Antibody changes against a Flavobacterium DUF2442 domain-containing protein

Target, the DUF2442 domain-containing protein from Flavobacterium: MLKVTRIVEINQYTLTCEFDSGAVKKLDILPLIENQKHLNGVASLKNKTLFDQVAVGPMGEVFWPNIVNSKSGDVWNYDISPEYVFFHGSDID

Starting antibody Fv, with VH and VL each numbered sequentially: VH: EVQLVESGGGLVQPGGSLRLSCAASGFTFSFASIHWVRQAPGKGLEWVASIYISTDYISYADSVKGRFTISADTSKNTAYLQMNSLRAEDTAVYYCAREGYNYGSGGTLIGFAYWGQGTLVTVSS VL: DIQMTQSPSSLSASVGDRVTITCRASQSILSFFLAWYQQKPGKAPKLLIYSASRLQSGVPSRFSGSRSGTDFTLTISSLQPEDFATYYCQQPRSKSPWTFGQGTKVELK

Computed backbone of the complex, before any changes:
Amino acid sequence: MLKVTRIVEINQYTLTCEFDSGAVKKLDILPLIENQKHLNGVASLKNKTLFDQVAVGPMGEVFWPNIVNSKSGDVWNYDISPEYVFFHGSDID
Amino acid sequence: EVQLVESGGGLVQPGGSLRLSCAASGFTFSFASIHWVRQAPGKGLEWVASIYISTDYISYADSVKGRFTISADTSKNTAYLQMNSLRAEDTAVYYCAREGYNYGSGGTLIGFAYWGQGTLVTVSS
Amino acid sequence: DIQMTQSPSSLSASVGDRVTITCRASQSILSFFLAWYQQKPGKAPKLLIYSASRLQSGVPSRFSGSRSGTDFTLTISSLQPEDFATYYCQQPRSKSPWTFGQGTKVELK
């Protein structure tokens, strides 16, 4: 199973991630932030203070805590699957 | 403010067992990695084991694989190294360390930025 | 496994000297995965440099790191009395064994 093990660099809105396979991928998150229409609150990640709170979750996902707002007022994490980062990210070097 | 405090070292006979603890404070334990590094008297640093707590991703040095078990208890903010079938060559100061990964600064730090004081394990007849 | 070979194993130097320590990786590695530590007798190691060339907070600017191919270099531009210590490089990768070099002892001439 593919998992992110850690985020080795955050450069503005670009994440560099190491995977349990040993692969290293770089992914620009800004297009995801700007193009997300159905998840209320994701645009707040343009605030670098919130963006830099990114972490690796229990399933190897990349997530930001307390970003998505429901209609009922509940607050959820925004996450990106390890597969998305791997297949849409660029190789380093 | 980040603190790591090792405990549980002591004198033990070959073939014996010992459990080391690494009590952590000053950071979000569940998002951290904890690493055990040992140093035999007069020798260099040797990595022993690592755990990435949120993913339960664990790795061991070949020299301890099958004999040592790393674990973490998030309710106690404590990592452990269970050492079984101890040998004389396991005699060392054991450090716990944390990577300096910092999600608040616009960058990350890869390397062991925080270390405990070490705890001595002596394996001798 | 990637092995990290340091050279020299030890050196003698005077205060004010420029000191250069080399760590050679047995295979190509990304700069993200090279760190340097200082250790004084009876103390835990202290991180000096991460990602091959980035200075850890609180470390004096006389310390610097660089890369050329598989060779990584730690430089102390003007050695100070508190710099007499043993220095280790390390490959902090999550998949491969976390390998330390064997160390370089810097002693007062």
């Amino acid at each position: 199973m593919l998992k992110v093990t850690r985020i080795v660099e955050i450069n503005q809105y670009t994440l560099t991630c190491e995977f349990d396979s040993g692969a290293v991928k770089k992914l620009d998150i800004l297009p995801l932030i700007e193009n997300q229409k159905h998840l209320n609150g994701v645009a707040s990640l343009k605030n670098k203070t919130l963006f830099d709170q990114v972490a690796v979750g229990p399933m190897g996902e990349v997530f930001w805590p307390n970003i998505v707002n429901s209609k009922s007022g509940d607050v959820w994490n925004y996450d990106i699957s390890p597969e998305y980062v791997f297949f849409h990210g660029s190789d380093i070097d | 403010e980040v603190q790591l405090v090792e405990s549980g070292g002591g004198l033990v006979q070959p073939g014996g067992s010992l459990r080391l603890s690494c009590a952590a404070s000053g950071f979000t334990f569940s998002f951290a990695s904890i690493h055990w590094v040992r140093q035999a008297p007069g020798k260099g640093l040797e990595w022993v084991a690592s755990i990435y707590i949120s993913t339960d991703y664990i790795s061991y040095a070949d020299s301890v694989k099958g004999r040592f078990t790393i674990s973490a208890d998030t309710s106690k903010n404590t990592a452990y190294l269970q050492m079984n079938s101890l040998r004389a060559e396991d005699t060392a100061v054991y450090y716990c360390a944390r990577e300096g990964y910092n999600y608040g600064s616009g960058g990350t730090l890869i390397g062991f930025a925080y270390w405990g004081q070490g705890t001595l394990v002596t394996v001798s007849s | 496994d990637i092995q990290m070979t340091q050279s020299p194993s030890s050196l003698s130097a005077s205060v004010g000297d420029r000191v250069t320590i080399t760590c050679r990786a047995s295979q190509s590695i990304l700069s993200f995965f090279l760190a340097w530590y200082q250790q004084k007798p009876g103390k835990a190691p202290k991180l000096l440099i991460y990602s091959a060339s980035r200075l850890q907070s609180g470390v004096p600017s006389r310390f610097s790191g660089s890369r050329s191919g598989t060779d990584f270099t730690l430089t102390i531009s003007s050695l100070q009395p508190e710099d007499f210590a043993t220095y280790y490089c390390q490959q902090p990768r999550s998949k491969s064994p976390w390998t330390f070099g064997q160390g370089t002892k810097v002693e007062l001439k």

Nothing here was measured in a lab: every structure and every outcome is a computed prediction.

1. What do VH T108S and I110T do? Prediction: the pair is computed to be unfavorable, so the starting design remains the reference. VH Ser108 still touches target Glu9 but loses the threonine's packing and hydrogen bond with target Val8. VH Thr110 gives up the isoleucine's contacts with target Arg6 and Val8. The smaller side chains probably cover this patch less well, despite new contacts nearby.

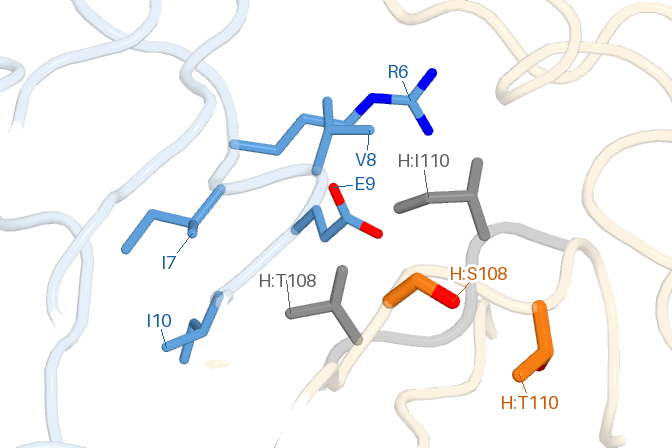
VH T108S and I110T beside target Arg6 through Ile10, with old side chains gray, new ones orange and target residues blue. Here and below, any dashes link polar atoms that lie close in one sampled model; some don't hold up in repeat predictions, and the text doesn't count them.

2. How do VL R54Y and R93K fare? Prediction: they are predicted to diminish binding greatly, and are dropped. In the reference, VL Arg54 and Arg93 form salt bridges with target Glu9 and Glu18, respectively. Tyrosine removes a positive charge, while lysine offers fewer hydrogen bonds than arginine. Either could matter, but the variant cannot be placed reliably on the target, so its contacts are unknown.

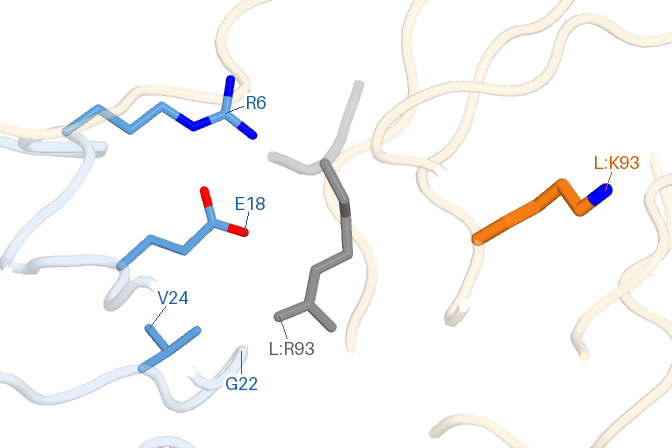
VL R93K, laid onto the reference pose, near target Arg6, Glu18, Gly22 and Val24.

3. What follows from VL P92L and W98G? Prediction: this variant is expected to be a stronger binder and becomes the reference. VL Leu92 keeps the backbone hydrogen bond to target Arg6, which the removed tryptophan only grazed. VH Gly107 and Leu109 now pair backbone to backbone with target Ile10 and Val8, although neighboring residues lose some packing. Removing the bulky ring may let the third VH loop settle differently.

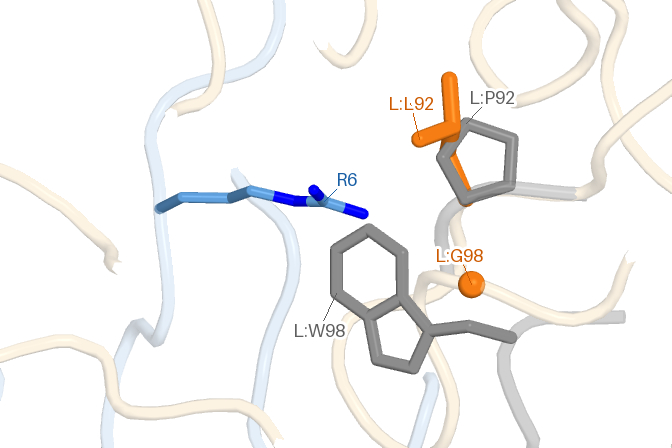
VL P92L and W98G beside target Arg6.

4. What is the effect of VH T55I and Y103R? Prediction: together they are predicted to boost binding, and both are kept. Where threonine only skimmed the surface, VH Ile55 rests against target Thr5 and Pro58, a plausible fit for a nonpolar side chain. VH Arg103 just brushes target Ile10, whereas the tyrosine had no lasting contact. Hydrogen bonds also appear from VH Tyr101 to the target Ile7 backbone and from VH Thr108 to target Glu9.

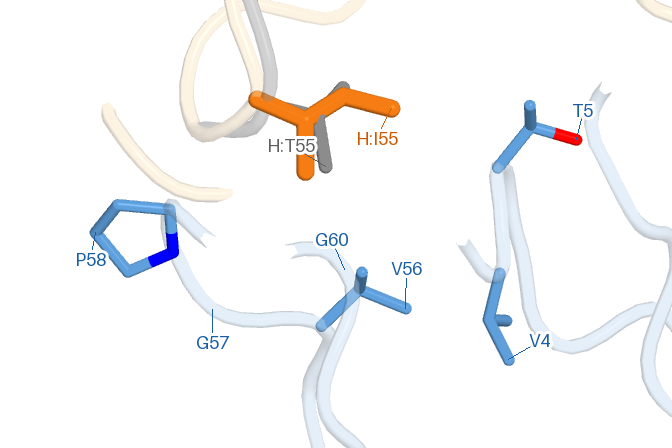
VH T55I among target Val4, Thr5, Val56, Gly57, Pro58 and Gly60.

5. What happens with VL F33Q and S94Y? Prediction: the result is expected to be a much weaker binder, and the reference stands. VL Phe33 lay against target Val8, Glu18 and Val24, a patch the glutamine hardly reaches. VL Tyr94 keeps a backbone bond to target Glu18 but trades the serine's side-chain hydrogen bonds to target Thr5 and Glu18 for packing. Both losses may contribute.

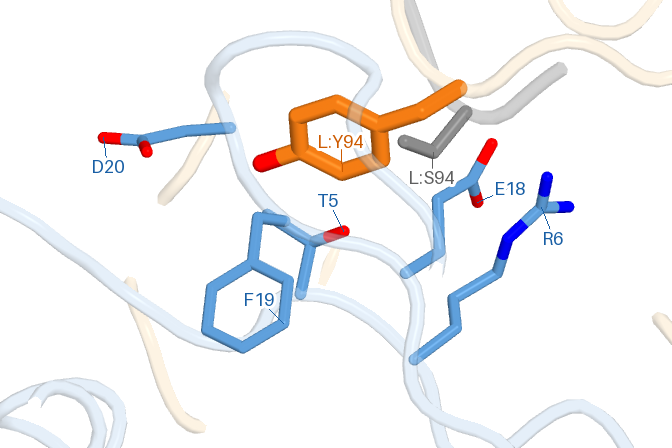
VL S94Y near target Thr5, Arg6, Glu18, Phe19 and Asp20.

6. How do VH F31Y and VL S94R compare with the reference? Prediction: they are computed to be strongly unfavorable and are discarded. VH Tyr31 meets target Phe63 more lightly than phenylalanine did. VL Arg94 bonds to target Thr5 and lies against target Arg6, but loses the serine's bonds to target Glu18. That loss, or the closeness of like charges, could explain the result.

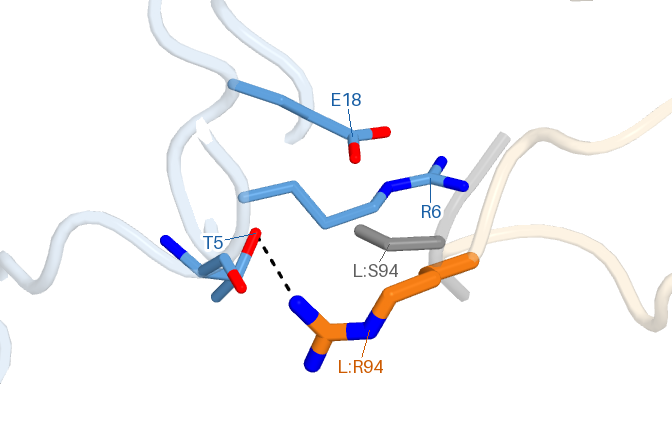
VL S94R beside target Thr5, Arg6 and Glu18.

7. What comes of VH F31L and T108Q? Prediction: the pair is computed to be roughly neutral and is not kept. VH Leu31 preserves the packing against target Phe63 and adds target Ala55. VH Gln108 loses the threonine's hydrogen bond to target Glu9, and VH Tyr101 releases target Ile7. The gains and losses may be small, or may cancel.

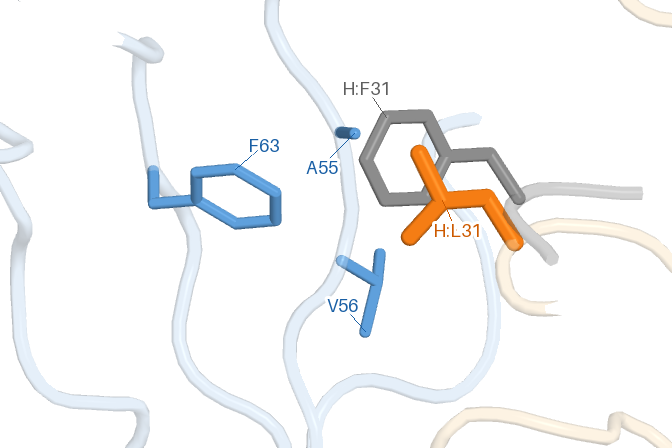
VH F31L near target Ala55, Val56 and Phe63.

8. What do VH I55T and VL L92I do? Prediction: they are predicted to diminish binding, so the reference stays. VH Thr55 touches target Val56 instead of target Thr5 and Pro58, while VL Ile92 retains the backbone bond to target Arg6. Lost isoleucine packing at VH 55 seems the likelier cause, though the changes are not separated.

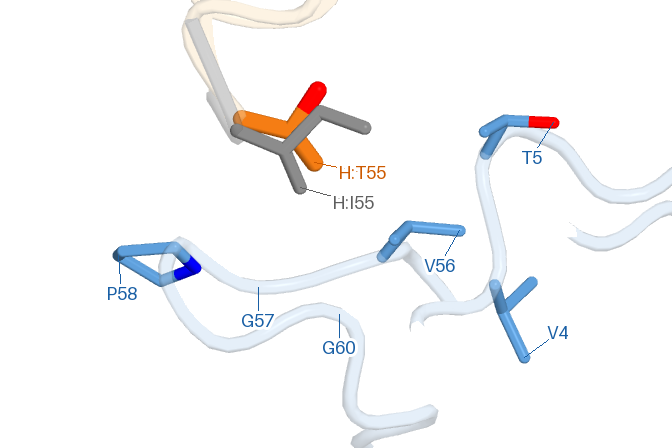
VH I55T among target Val4, Thr5, Val56, Gly57, Pro58 and Gly60.

9. How do VH S54T and VL S96L fare? Prediction: binding is expected to stay about the same, and neither is carried forward. VH Thr54 exchanges the serine's hydrogen bond to the target Val56 backbone for packing against target Gly57 and Pro58, perhaps an even trade. VL 96 makes no lasting target contact as either residue.

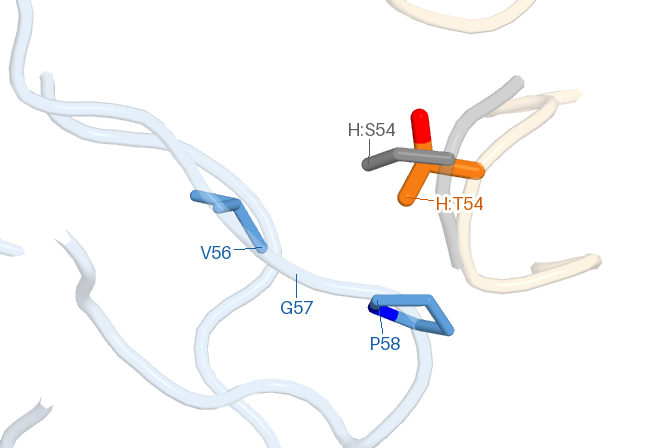
VH S54T beside target Val56, Gly57 and Pro58.

10. What happens with VH F31Y and G106T? Prediction: this pair is computed to be favorable and enters the reference. VH Tyr31 packs against target Ala55 as well as Phe63. VH Thr106 rests on target Asp52 and hydrogen-bonds to its backbone, where glycine made only glancing contact, possibly anchoring the loop. Since VH F31Y also appeared in variant 6, suspicion there shifts toward VL S94R.

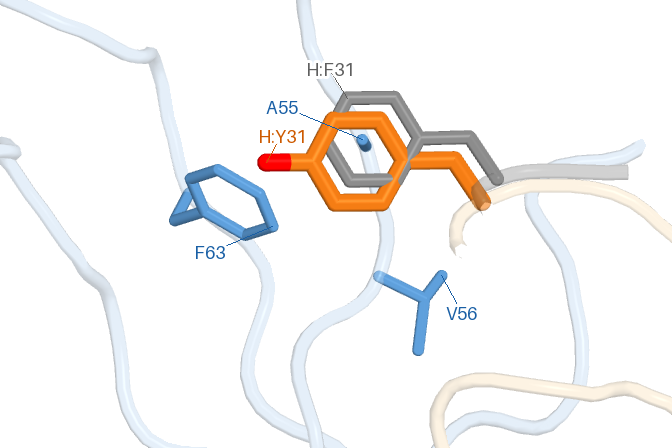
VH F31Y near target Ala55, Val56 and Phe63.

11. What follows from VH Y31L and VL L92I? Prediction: the variant is expected to be a comparable binder, leaving the reference unchanged. VH Leu31 covers target Ala55 and Phe63 as tyrosine did, so an aromatic ring seems optional. VL 92 still bonds to target Arg6 through its backbone, which may explain its tolerance of either side chain.

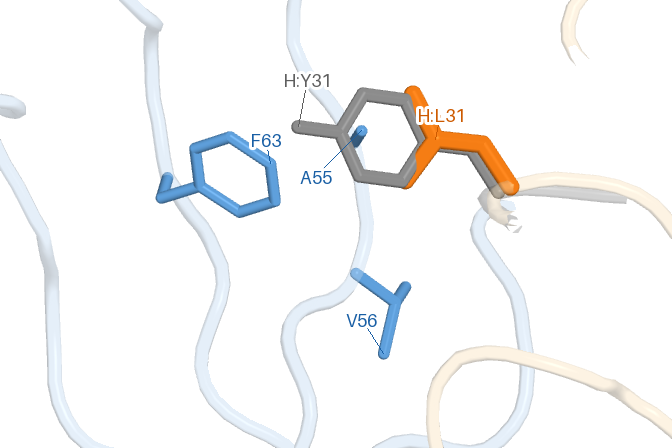
VH Y31L beside target Ala55, Val56 and Phe63.

12. What is the effect of VH Y52I and VL R54G? Prediction: a weaker binder is expected, and both are dropped. VH Tyr52 both hydrogen-bonded to and lay against target Arg6, whereas isoleucine, lacking the ring and hydroxyl, touches target Thr5. VL Gly54 gives up the salt bridge to target Glu9. Either missing polar contact could be responsible.

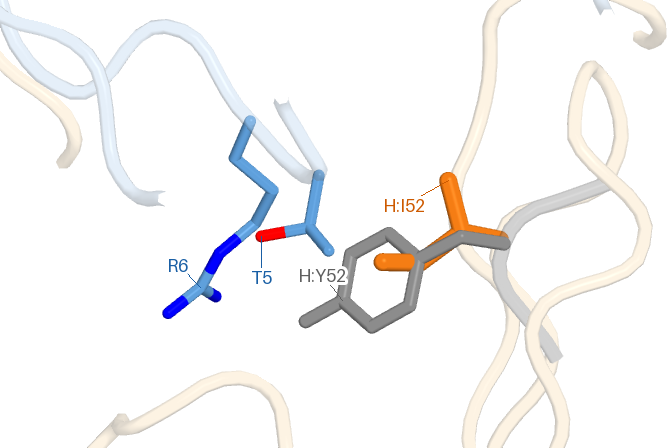
VH Y52I near target Thr5 and Arg6.

13. What comes of VH T106D and VL L30V? Prediction: they are predicted to diminish binding sharply, and the reference holds. VH Asp106 loses the threonine's grip on target Asp52, plausibly because the negative charges repel. The shorter VL Val30 still reaches target Ile92 but no longer target Val24. VH Tyr101 and Leu109 also lose contacts, suggesting a wider disturbance of their loop.

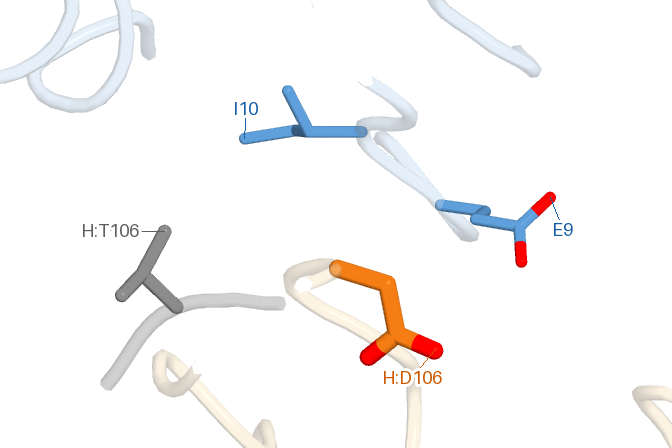
VH T106D near target Glu9 and Ile10, with the reference binder laid onto the variant's pose.

14. How do VH I55P and VL F33L compare with the reference? Prediction: they are computed to be about neutral and are not adopted. VH Pro55 keeps contact with target Thr5, swaps target Pro58 for Val56, and bonds through its backbone to target Lys3. VL Leu33 loses the phenylalanine's packing, and the salt bridge from VL Arg93 to target Glu18 disappears. Gains in VH may offset these losses.

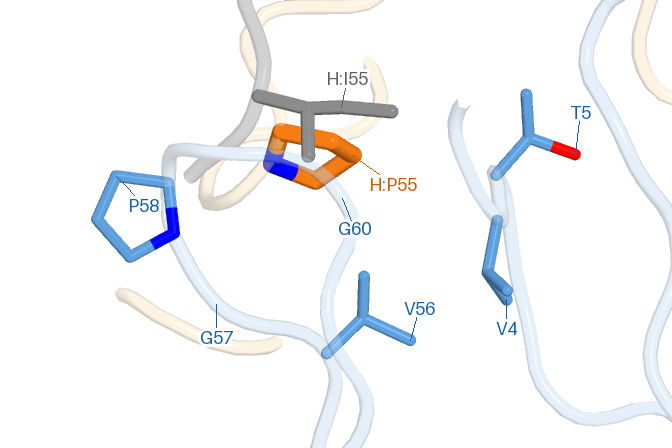
VH I55P among target Val4, Thr5, Val56, Gly57, Pro58 and Gly60.

15. What do VL F32Y and R93H do? Prediction: binding is predicted to change little, so the reference is retained. VL Tyr32 keeps the ring against target Val8 and Glu9, adding a hydrogen bond to the latter and contact with target Thr16. VL His93 replaces the salt bridge to target Glu18 with a hydrogen bond and loses the bond to target Gly22. These effects may balance.

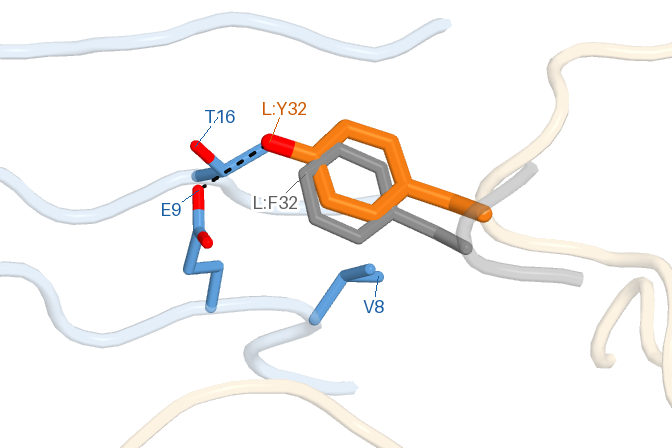
VL F32Y beside target Val8, Glu9 and Thr16.

The best design overall is variant 10, expected to be a much stronger binder than the start. It carries VH F31Y, T55I, Y103R and G106T with VL P92L and W98G, and its interface is predicted with confidence.

Final sequence: VH: EVQLVESGGGLVQPGGSLRLSCAASGFTFSYASIHWVRQAPGKGLEWVASIYISIDYISYADSVKGRFTISADTSKNTAYLQMNSLRAEDTAVYYCAREGYNRGSTGTLIGFAYWGQGTLVTVSS VL: DIQMTQSPSSLSASVGDRVTITCRASQSILSFFLAWYQQKPGKAPKLLIYSASRLQSGVPSRFSGSRSGTDFTLTISSLQPEDFATYYCQQLRSKSPGTFGQGTKVELK

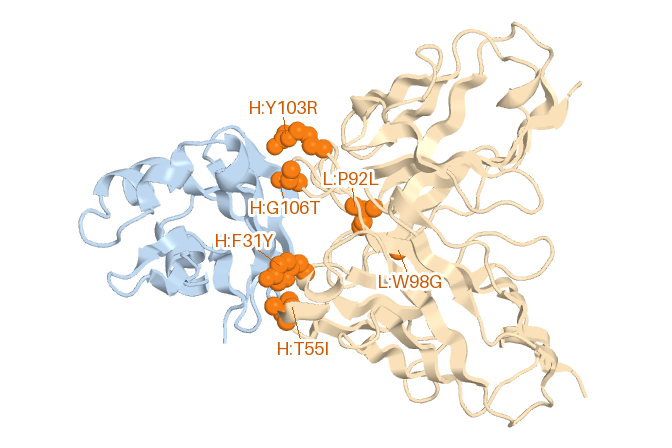
The final complex, with the target pale blue, the binder pale orange and side chains that differ from the start as orange spheres.

The predictions favor a binder that pairs with the target's backbone and complements its charges. VH Tyr101, Gly107 and Leu109 bond to the backbone of target Ile7, Ile10 and Val8. VH Tyr52, VH Glu99 and the VL 92 backbone hold target Arg6. Arginines at VL 54, VL 93 and VH 103 meet target Glu9, Glu18 and Asp52, respectively. Small hydroxyl side chains appear to suit VL 94 and VH 106.

Around these polar contacts, the predictions favor nonpolar packing: an aromatic residue or leucine at VH 31, isoleucine or perhaps proline at VH 55, leucine at VL 30, and rings at VL 32 and probably VL 33. They argue against bulky residues at VL 94, an acid at VH 106, glutamine at VL 33, smaller residues at VH 108 and 110, and losing VH Tyr52 or VL Arg54. Because every variant pairs its changes, these preferences for single positions remain inferences.